The site on this ASCH domain-containing protein poses a mixed chemical problem: exposed aromatic and methionine side chains lie among charged, mostly acidic ones. A binder has to cover the greasy parts without stranding charges away from water. The binder here is a nanobody, with both chains numbered sequentially rather than by an antibody scheme. Every structure and binding outcome below comes from a computer prediction, not an experiment.

Target: MTAQHHSVKIMWENYLKAKKEKDNEEPNEKECASWHFCNNEKDANELAELVLKGIKRATASLYDGYAFEDQSIPEVGNHSIITNWEGVGQCIIKTIKIDVVAFKDVTAEFAKTEGEGDQSLDYWRRGHWKFFSEEKKMMNEEPTEDMLVVCEEFEIVYK

Starting nanobody: EVQLVESGGGLVQPGGSLRLSCAASGRTFSISLVGWFRQAPGKGRELVASIYVGSGRTYYPDSVEGRFTISRDNAKRMVYLQMNSLRAEDTAVYYCAALGVHRSPGDEPYWGQGTQVTVSS

Co-folded model of the target and the binder:
């Protein structure tokens, strides 16, 4: 069953209530997507933990995937509920910065902000080159240093 | 949590047709791109068709263009590969593979178990 875990709705409602009390604002009508990182339990739970610890504060994706699906890239101000592998809500993040840059232009600062592995640019480049190459292969394309990467930074707004 | 199961393989004569199916279960709403690959004995795995699940955009390498058609039925969580004008060199194990929407470095594509296609007179 792929239905949303009940904790996600509860977390969203609690966040909206807390935001209303703090900011004296009406609940936001925006829907909030929920999702987990990765396609396996171990890594999904590890990355959610890195977000909760404030270590992982960014994520990166291949720009062409959005274009091929006729979807917009993430926008500043969007909320997401990060879940563990089982779909249990862990925190709410808010997108605070979006950059679209060539793979070669991704910085050591961004790699550190993404917070994975040893947080070095070299680790980031090796992992993301392999990762994006698999996607490019399904487009029957070769990866290049000029391929566009969506660099998204976020912050936790609710735990 | 996505499981892929291929079906529709078998023995067929040259010039014949087969339709392969890839059934997806689990978190299929998280799948963005599905591809069909094939692997002949002693050779590497090669892409033969791909489709973006949302937009329906497709790709084919030259070796199969005009003969193979990939399609999807999102309501049934199915992806199909129609193979026409089959040749002996199309003999291979055919695999479907899928990429998720919220992938991260270290993720492997989801792979099915494969289905054998044999083109022989």
């Amino acid at each position: 069953m792929t239905a949303q875990h009940h904790s996600v709705k509860i977390m969203w409602e609690n966040y909206l209530k807390a935001k209303k009390e703090k900011d004296n604002e009406e609940p936001n009508e925006k829907e909030c997507a929920s999702w987990h990182f990765c396609n396996n339990e171990k890594d999904a739970n590890e990355l959610a933990e890195l977000v909760l610890k404030g270590i992982k504060r960014a994520t990166a994706s291949l720009y062409d995937g959005y274009a091929f699906e006729d979807q917009s890239i993430p926008e500043v101000g969007n909320h997401s509920i990060i879940t563990n592998w089982e779909g249990v809500g862990q925190c709410i993040i808010k997108t605070i910065k979006i950059d679209v840059v060539a793979f070669k232009d991704v910085t050591a600062e961004f790699a550190k902000t993404e917070g994975e592995g040893d947080q070095s640019l070299d680790y980031w480049r090796r992992g993301h080159w392999k990762f994006f190459s698999e996607e490019k292969k399904m487009m029957n394309e070769e990866p290049t240093e000029d391929m566009l990467v969506v660099c998204e930074e976020f912050e936790i707004v609710y735990k | 949590e996505v499981q892929l199961v291929e079906s529709g393989g078998g023995l067929v004569q040259p010039g014949g047709s087969l339709r392969l199916s890839c059934a997806a279960s689990g978190r299929t709403f998280s799948i963005s791109l599905v591809g069909w690959f094939r692997q002949a004995p002693g050779k590497g795995r090669e892409l033969v068709a791909s489709i973006y699940v949302g937009s329906g955009r497709t790709y084919y390498p030259d070796s199969v263009e005009g003969r193979f058609t990939i399609s999807r039925d999102n309501a049934k969580r199915m992806v199909y590969l129609q193979m026409n004008s089959l040749r002996a060199e199309d003999t291979a194990v055919y695999y479907c593979a899928a990429l998720g929407v919220h992938r991260s470095p270290g993720d492997e594509p989801y792979w099915g178990q494969g289905t054998q296609v044999t083109v022989s007179s």

## Trial 1

What happens with S30N in CDR1 plus H102R and P105G in CDR3? S30 has no steady partner, H102 meets target W35 and C38, and P105 lies against target H128 and F131.

Result: The trio is predicted to be beneficial and becomes the current lead. N30 hydrogen-bonds to target H36, R102 forms salt bridges with target E69 and E135, and G105 makes little contact. The binder's R103 moves from target F131 toward W35 and T59. Glycine may let the loop rearrange, but no single swap can be credited.

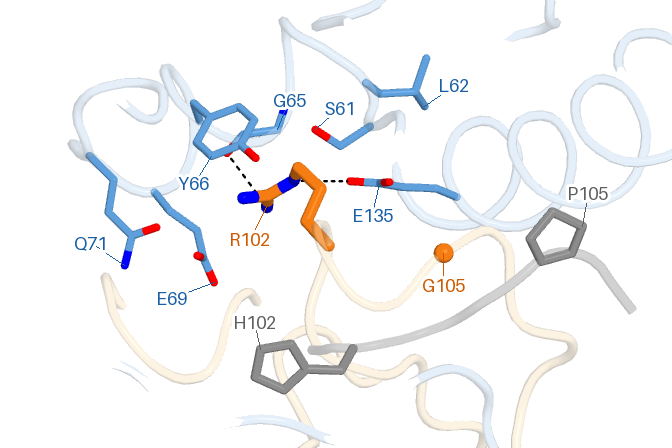
H102R and P105G near target Y66, E69 and E135, with the old binder overlaid on the new pose (old side chains gray, new orange, target blue). Throughout, dashed lines are the polar contacts of just the one model drawn; only those that persist from model to model count as bonds in the text.

## Trial 2

How does R27G fare, given that this CDR1 arginine forms a salt bridge with target E86?

Result: The swap is predicted to be neutral, and the current lead stays. G27 only grazes target T2. The lost bridge apparently adds little, as is common for exposed ion pairs.

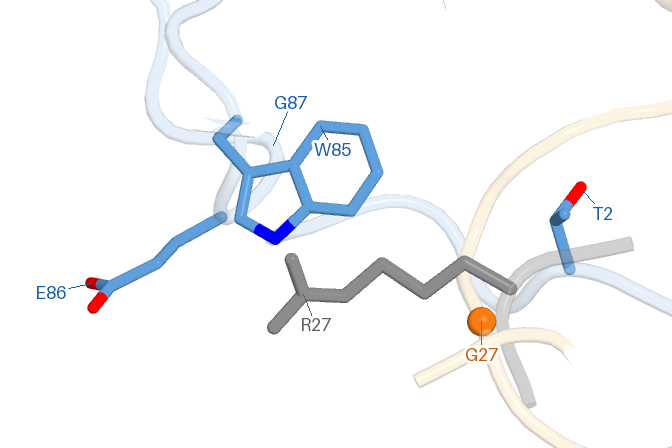
R27G beside target T2, W85 and E86.

## Trial 3

What about L33P in CDR1 with Y52G and Y59F in CDR2? L33 touches target M138, and Y59 target M139. Y52 contacts target F68, E69 and M139 and hydrogen-bonds to E135.

Result: The set is predicted to be strongly deleterious and is dropped. No reliable binding arrangement emerges. Losing the Y52 ring or constraining the backbone with proline could each be responsible.

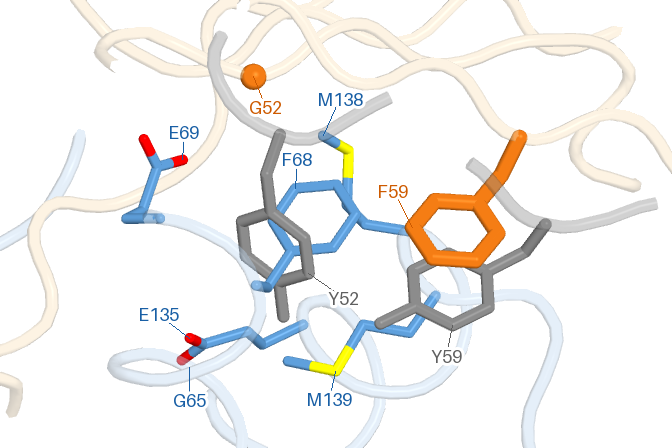
Y52G and Y59F near target F68, E135 and M139.

## Trial 4

What does G35Q do at the end of CDR1, where glycine only brushes target M138?

Result: Glutamine is predicted to destabilize the complex severely, so glycine stays. Q35 reaches target M138, but the binder's L33, L47 and S50 lose contacts with that methionine. The added side chain probably intrudes on the space M138 occupies.

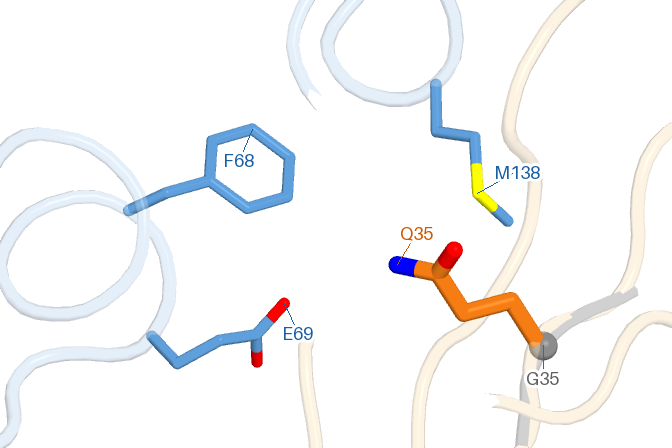
G35Q near target F68 and M138, with the old binder overlaid on the new pose.

## Trial 5

How do R27H and S32W in CDR1 combine with E108W in CDR3? R27 pairs with target E86, and S32 skims target E69. E108 forms a salt bridge with target K130, touches F131 and makes a backbone hydrogen bond to N39.

Result: Together they are predicted to be highly deleterious, leaving the current lead unchanged. The model cannot place this variant with confidence. Since R27 was dispensable in trial 2, the bulky tryptophans are the likelier causes.

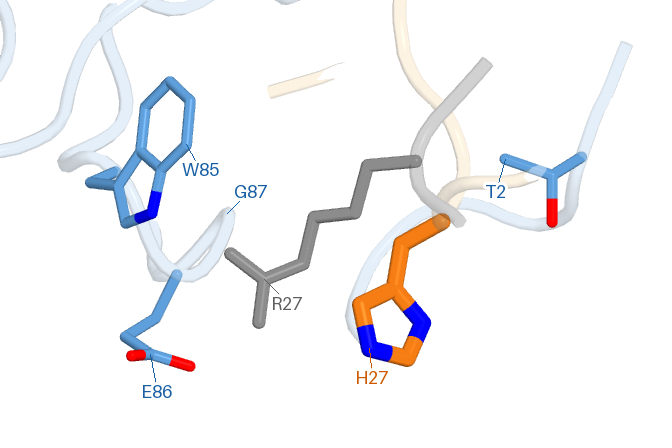
R27H near target W85 and E86, with the variant overlaid on the earlier pose.

## Trial 6

What follows from Y52E and R57Y in CDR2 with L99V in CDR3? Y52 spans target F68, E69, E135 and M139, R57 leans on target F68, and L99 touches target E134, E135 and M138.

Result: A large destabilization is predicted, and none is kept. The binding geometry is unresolved. Glutamate at 52 would face two acidic target residues, a plausible penalty that this trial does not isolate.

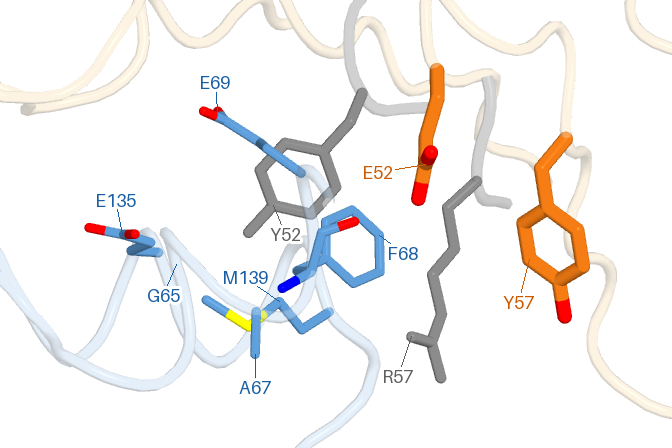
Y52E and R57Y near target F68, E69 and E135.

## Trial 7

What does Y52N do alone, replacing the tyrosine that lies against target F68, E69 and M139 and hydrogen-bonds to E135?

Result: This swap is predicted to be strongly deleterious, so Y52 remains. N52 scarcely reaches target E69, and the binder's R57 loses its contact with target F68. Asparagine seems too small to provide both the ring's surface and the hydroxyl's reach. Loss of Y52 could also account for trials 3 and 6.

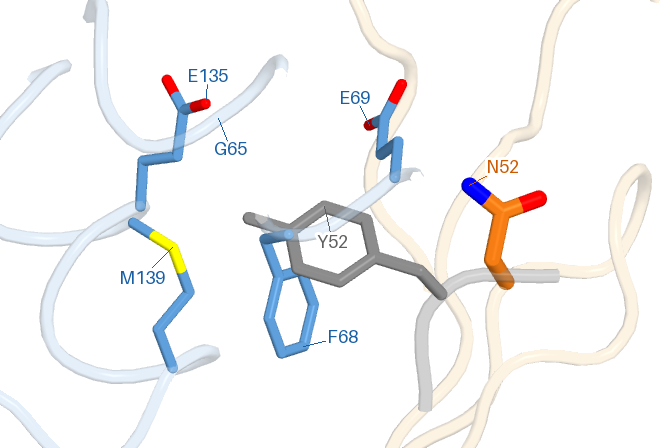
Y52N near target F68, E69 and E135.

## Trial 8

What is the effect of V101Y, at a CDR3 position with no lasting target contact?

Result: Tyrosine is predicted to stabilize the complex and joins the current lead. Y101 rests against target W35, probably covering aromatic surface that valine is too short to reach.

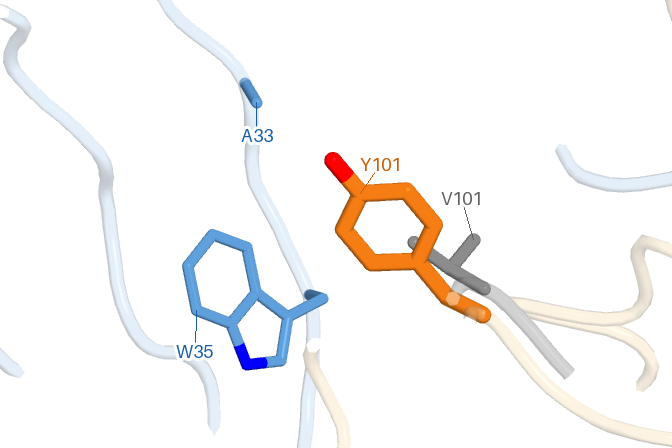
V101Y beside target A33 and W35.

## Trial 9

How do L33I, G54E and S104Y fare, one in each CDR? L33 touches target M138, and G54 grazes target E69. S104 contacts target F37 and shares a backbone hydrogen bond with C38.

Result: The combination is predicted to be deleterious and is set aside. I33 and E54 keep similar contacts. Y104 retains the backbone bond and meets target W35, which the binder's Y101 loses, while the bond from binder Y52 to target E135 disappears. The tyrosines at 101 and 104 may compete, though the other swaps could contribute.

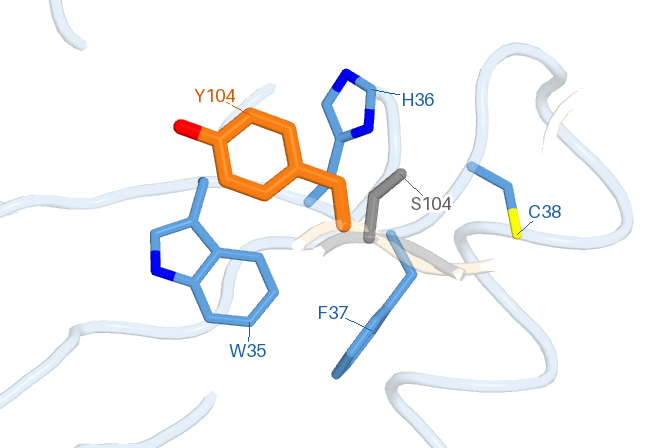
S104Y near target W35, F37 and C38.

## Trial 10

What happens with R103N in CDR3? The arginine lies against target W35 and P74, hydrogen-bonds to T59 and S80, and forms a salt bridge with E152.

Result: Asparagine is predicted to destabilize the complex greatly, and R103 is kept. N103 sits by target C38 and F131 instead, while the binder's Y101 and R102 lose contacts. Arginine's length and charge appear to anchor this stretch of the loop.

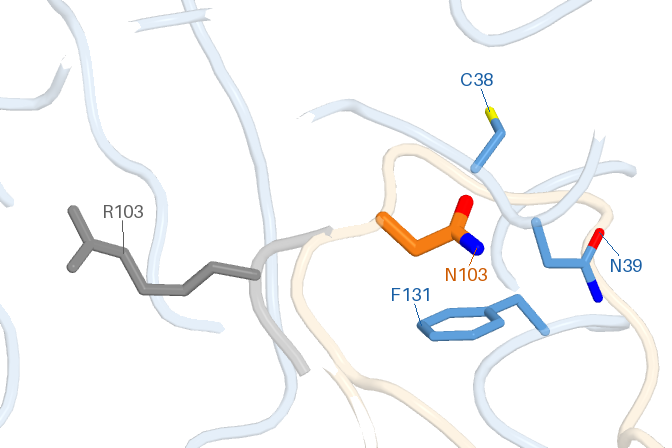
R103N near target C38, N39 and F131, with the old binder overlaid on the new pose.

## Trial 11

What does S104L do, where serine touches target F37 and bonds backbone to backbone with C38?

Result: The swap is predicted to be deleterious, so serine stays. L104 keeps both contacts and adds target W35, but the binder's Y101 again loses that tryptophan. As in trial 9, bulk at 104 seems to displace a useful neighbor.

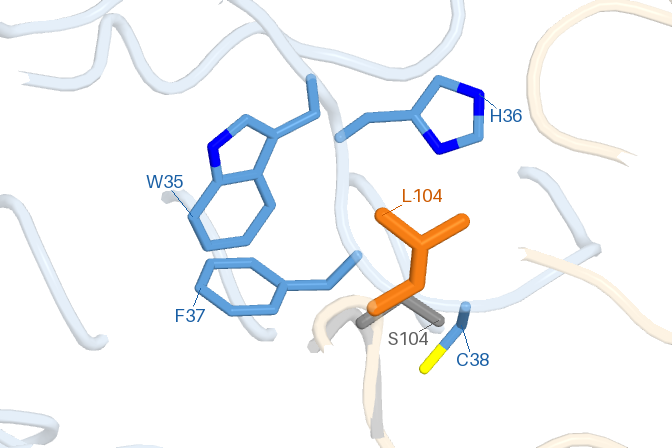
S104L near target W35, F37 and C38.

## Trial 12

How does R103F compare, putting a ring in place of the arginine that contacts target W35, P74, T59, S80 and E152?

Result: Phenylalanine is predicted to destabilize the complex and is not retained. The binder shifts, F103 settles by target C38, N39 and F131, and binder Y101 leaves target W35. Neither replacement occupies arginine's site, suggesting that it needs a long, positive hydrogen-bond donor.

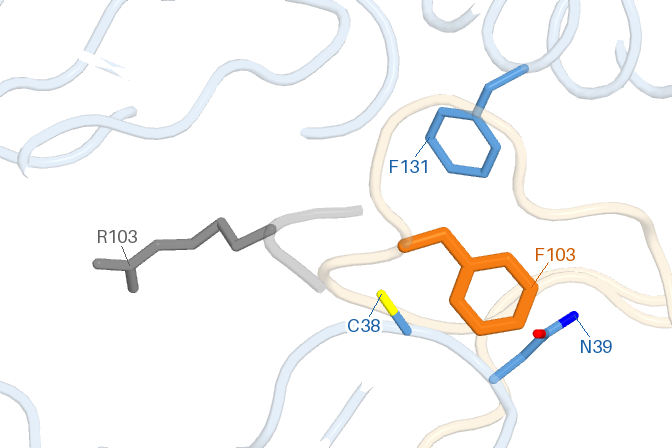
R103F near target C38, N39 and F131, with the old binder overlaid on the new pose.

## Trial 13

What about Y59M in CDR2, where tyrosine now lies against target F68 and M139?

Result: Methionine is predicted to be beneficial and enters the current lead. M59 touches the same two residues, so the contacts do not explain the gain. A flexible side chain may simply fit this nonpolar patch more closely.

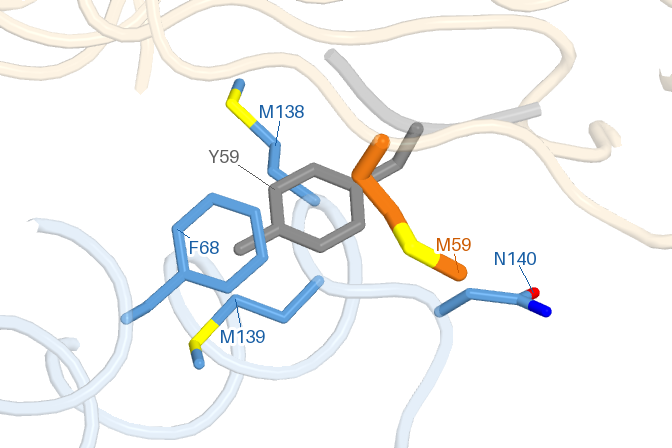
Y59M near target F68, M138 and M139.

## Trial 14

What comes of N30S, R102H and S104G? N30 hydrogen-bonds to target H36. R102 forms salt bridges with target E69 and E135 and contacts S61, G65, Y66 and Q71. S104 meets target F37 and C38.

Result: These swaps are predicted to be deleterious, and the current lead stands. S30 loses target H36, H102 keeps only target G65 and Y66, and G104 lacks the backbone bond to target C38. Fewer polar contacts may explain the decline, but the three effects cannot be separated.

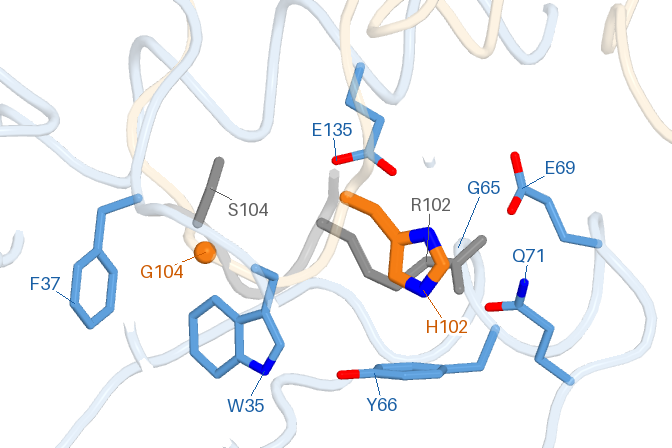
R102H and S104G near target F37, Y66, E69 and E135.

## Trial 15

What does R102S do alone, removing the arginine that bridges target E69 and E135?

Result: The change is predicted to be neutral, so the current lead keeps R102. S102 hydrogen-bonds to both glutamates. A small polar donor apparently substitutes for the charge here.

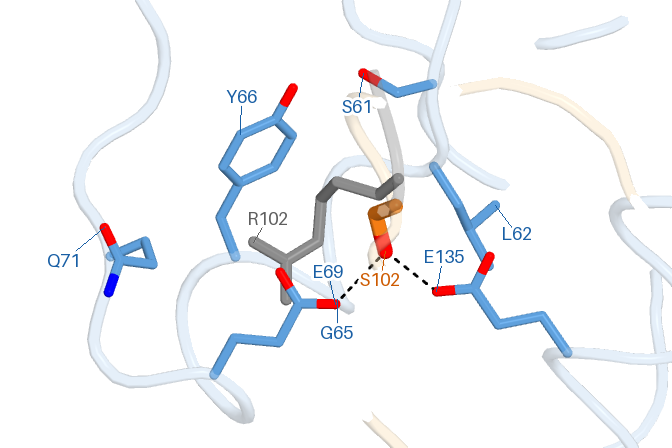
R102S near target Y66, E69 and E135.

## What this target wants

The best design carries S30N, Y59M, V101Y, H102R and P105G, and is predicted to bind far better than the starting nanobody.

Final nanobody: EVQLVESGGGLVQPGGSLRLSCAASGRTFNISLVGWFRQAPGKGRELVASIYVGSGRTMYPDSVEGRFTISRDNAKRMVYLQMNSLRAEDTAVYYCAALGYRRSGGDEPYWGQGTQVTVSS

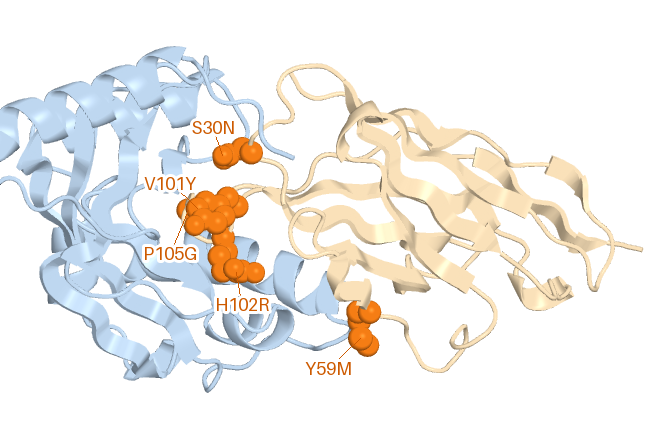
The whole final complex, with the target pale blue, the binder pale orange and side chains that differ from the start as orange spheres.

The predictions favor a binder that grips two regions. Around target F68, M138 and M139, they favor tyrosine at binder position 52, methionine at 59 and glycine at 35, which leaves M138 room among the binder's L33, L47 and S50. Around target W35, they favor tyrosine at 101, arginine at 103 reaching target E152, and serine at 104 bonded through its backbone to target C38.

Position 102 accepts arginine or serine as a partner for target E69 and E135, and the salt bridge from position 27 appears optional. N30 and G105 belong to the favored design, though neither is tested alone. The predictions argue against replacing Y52 or R103 and against adding bulk at 35 or 104, where a new contact comes at the expense of existing ones.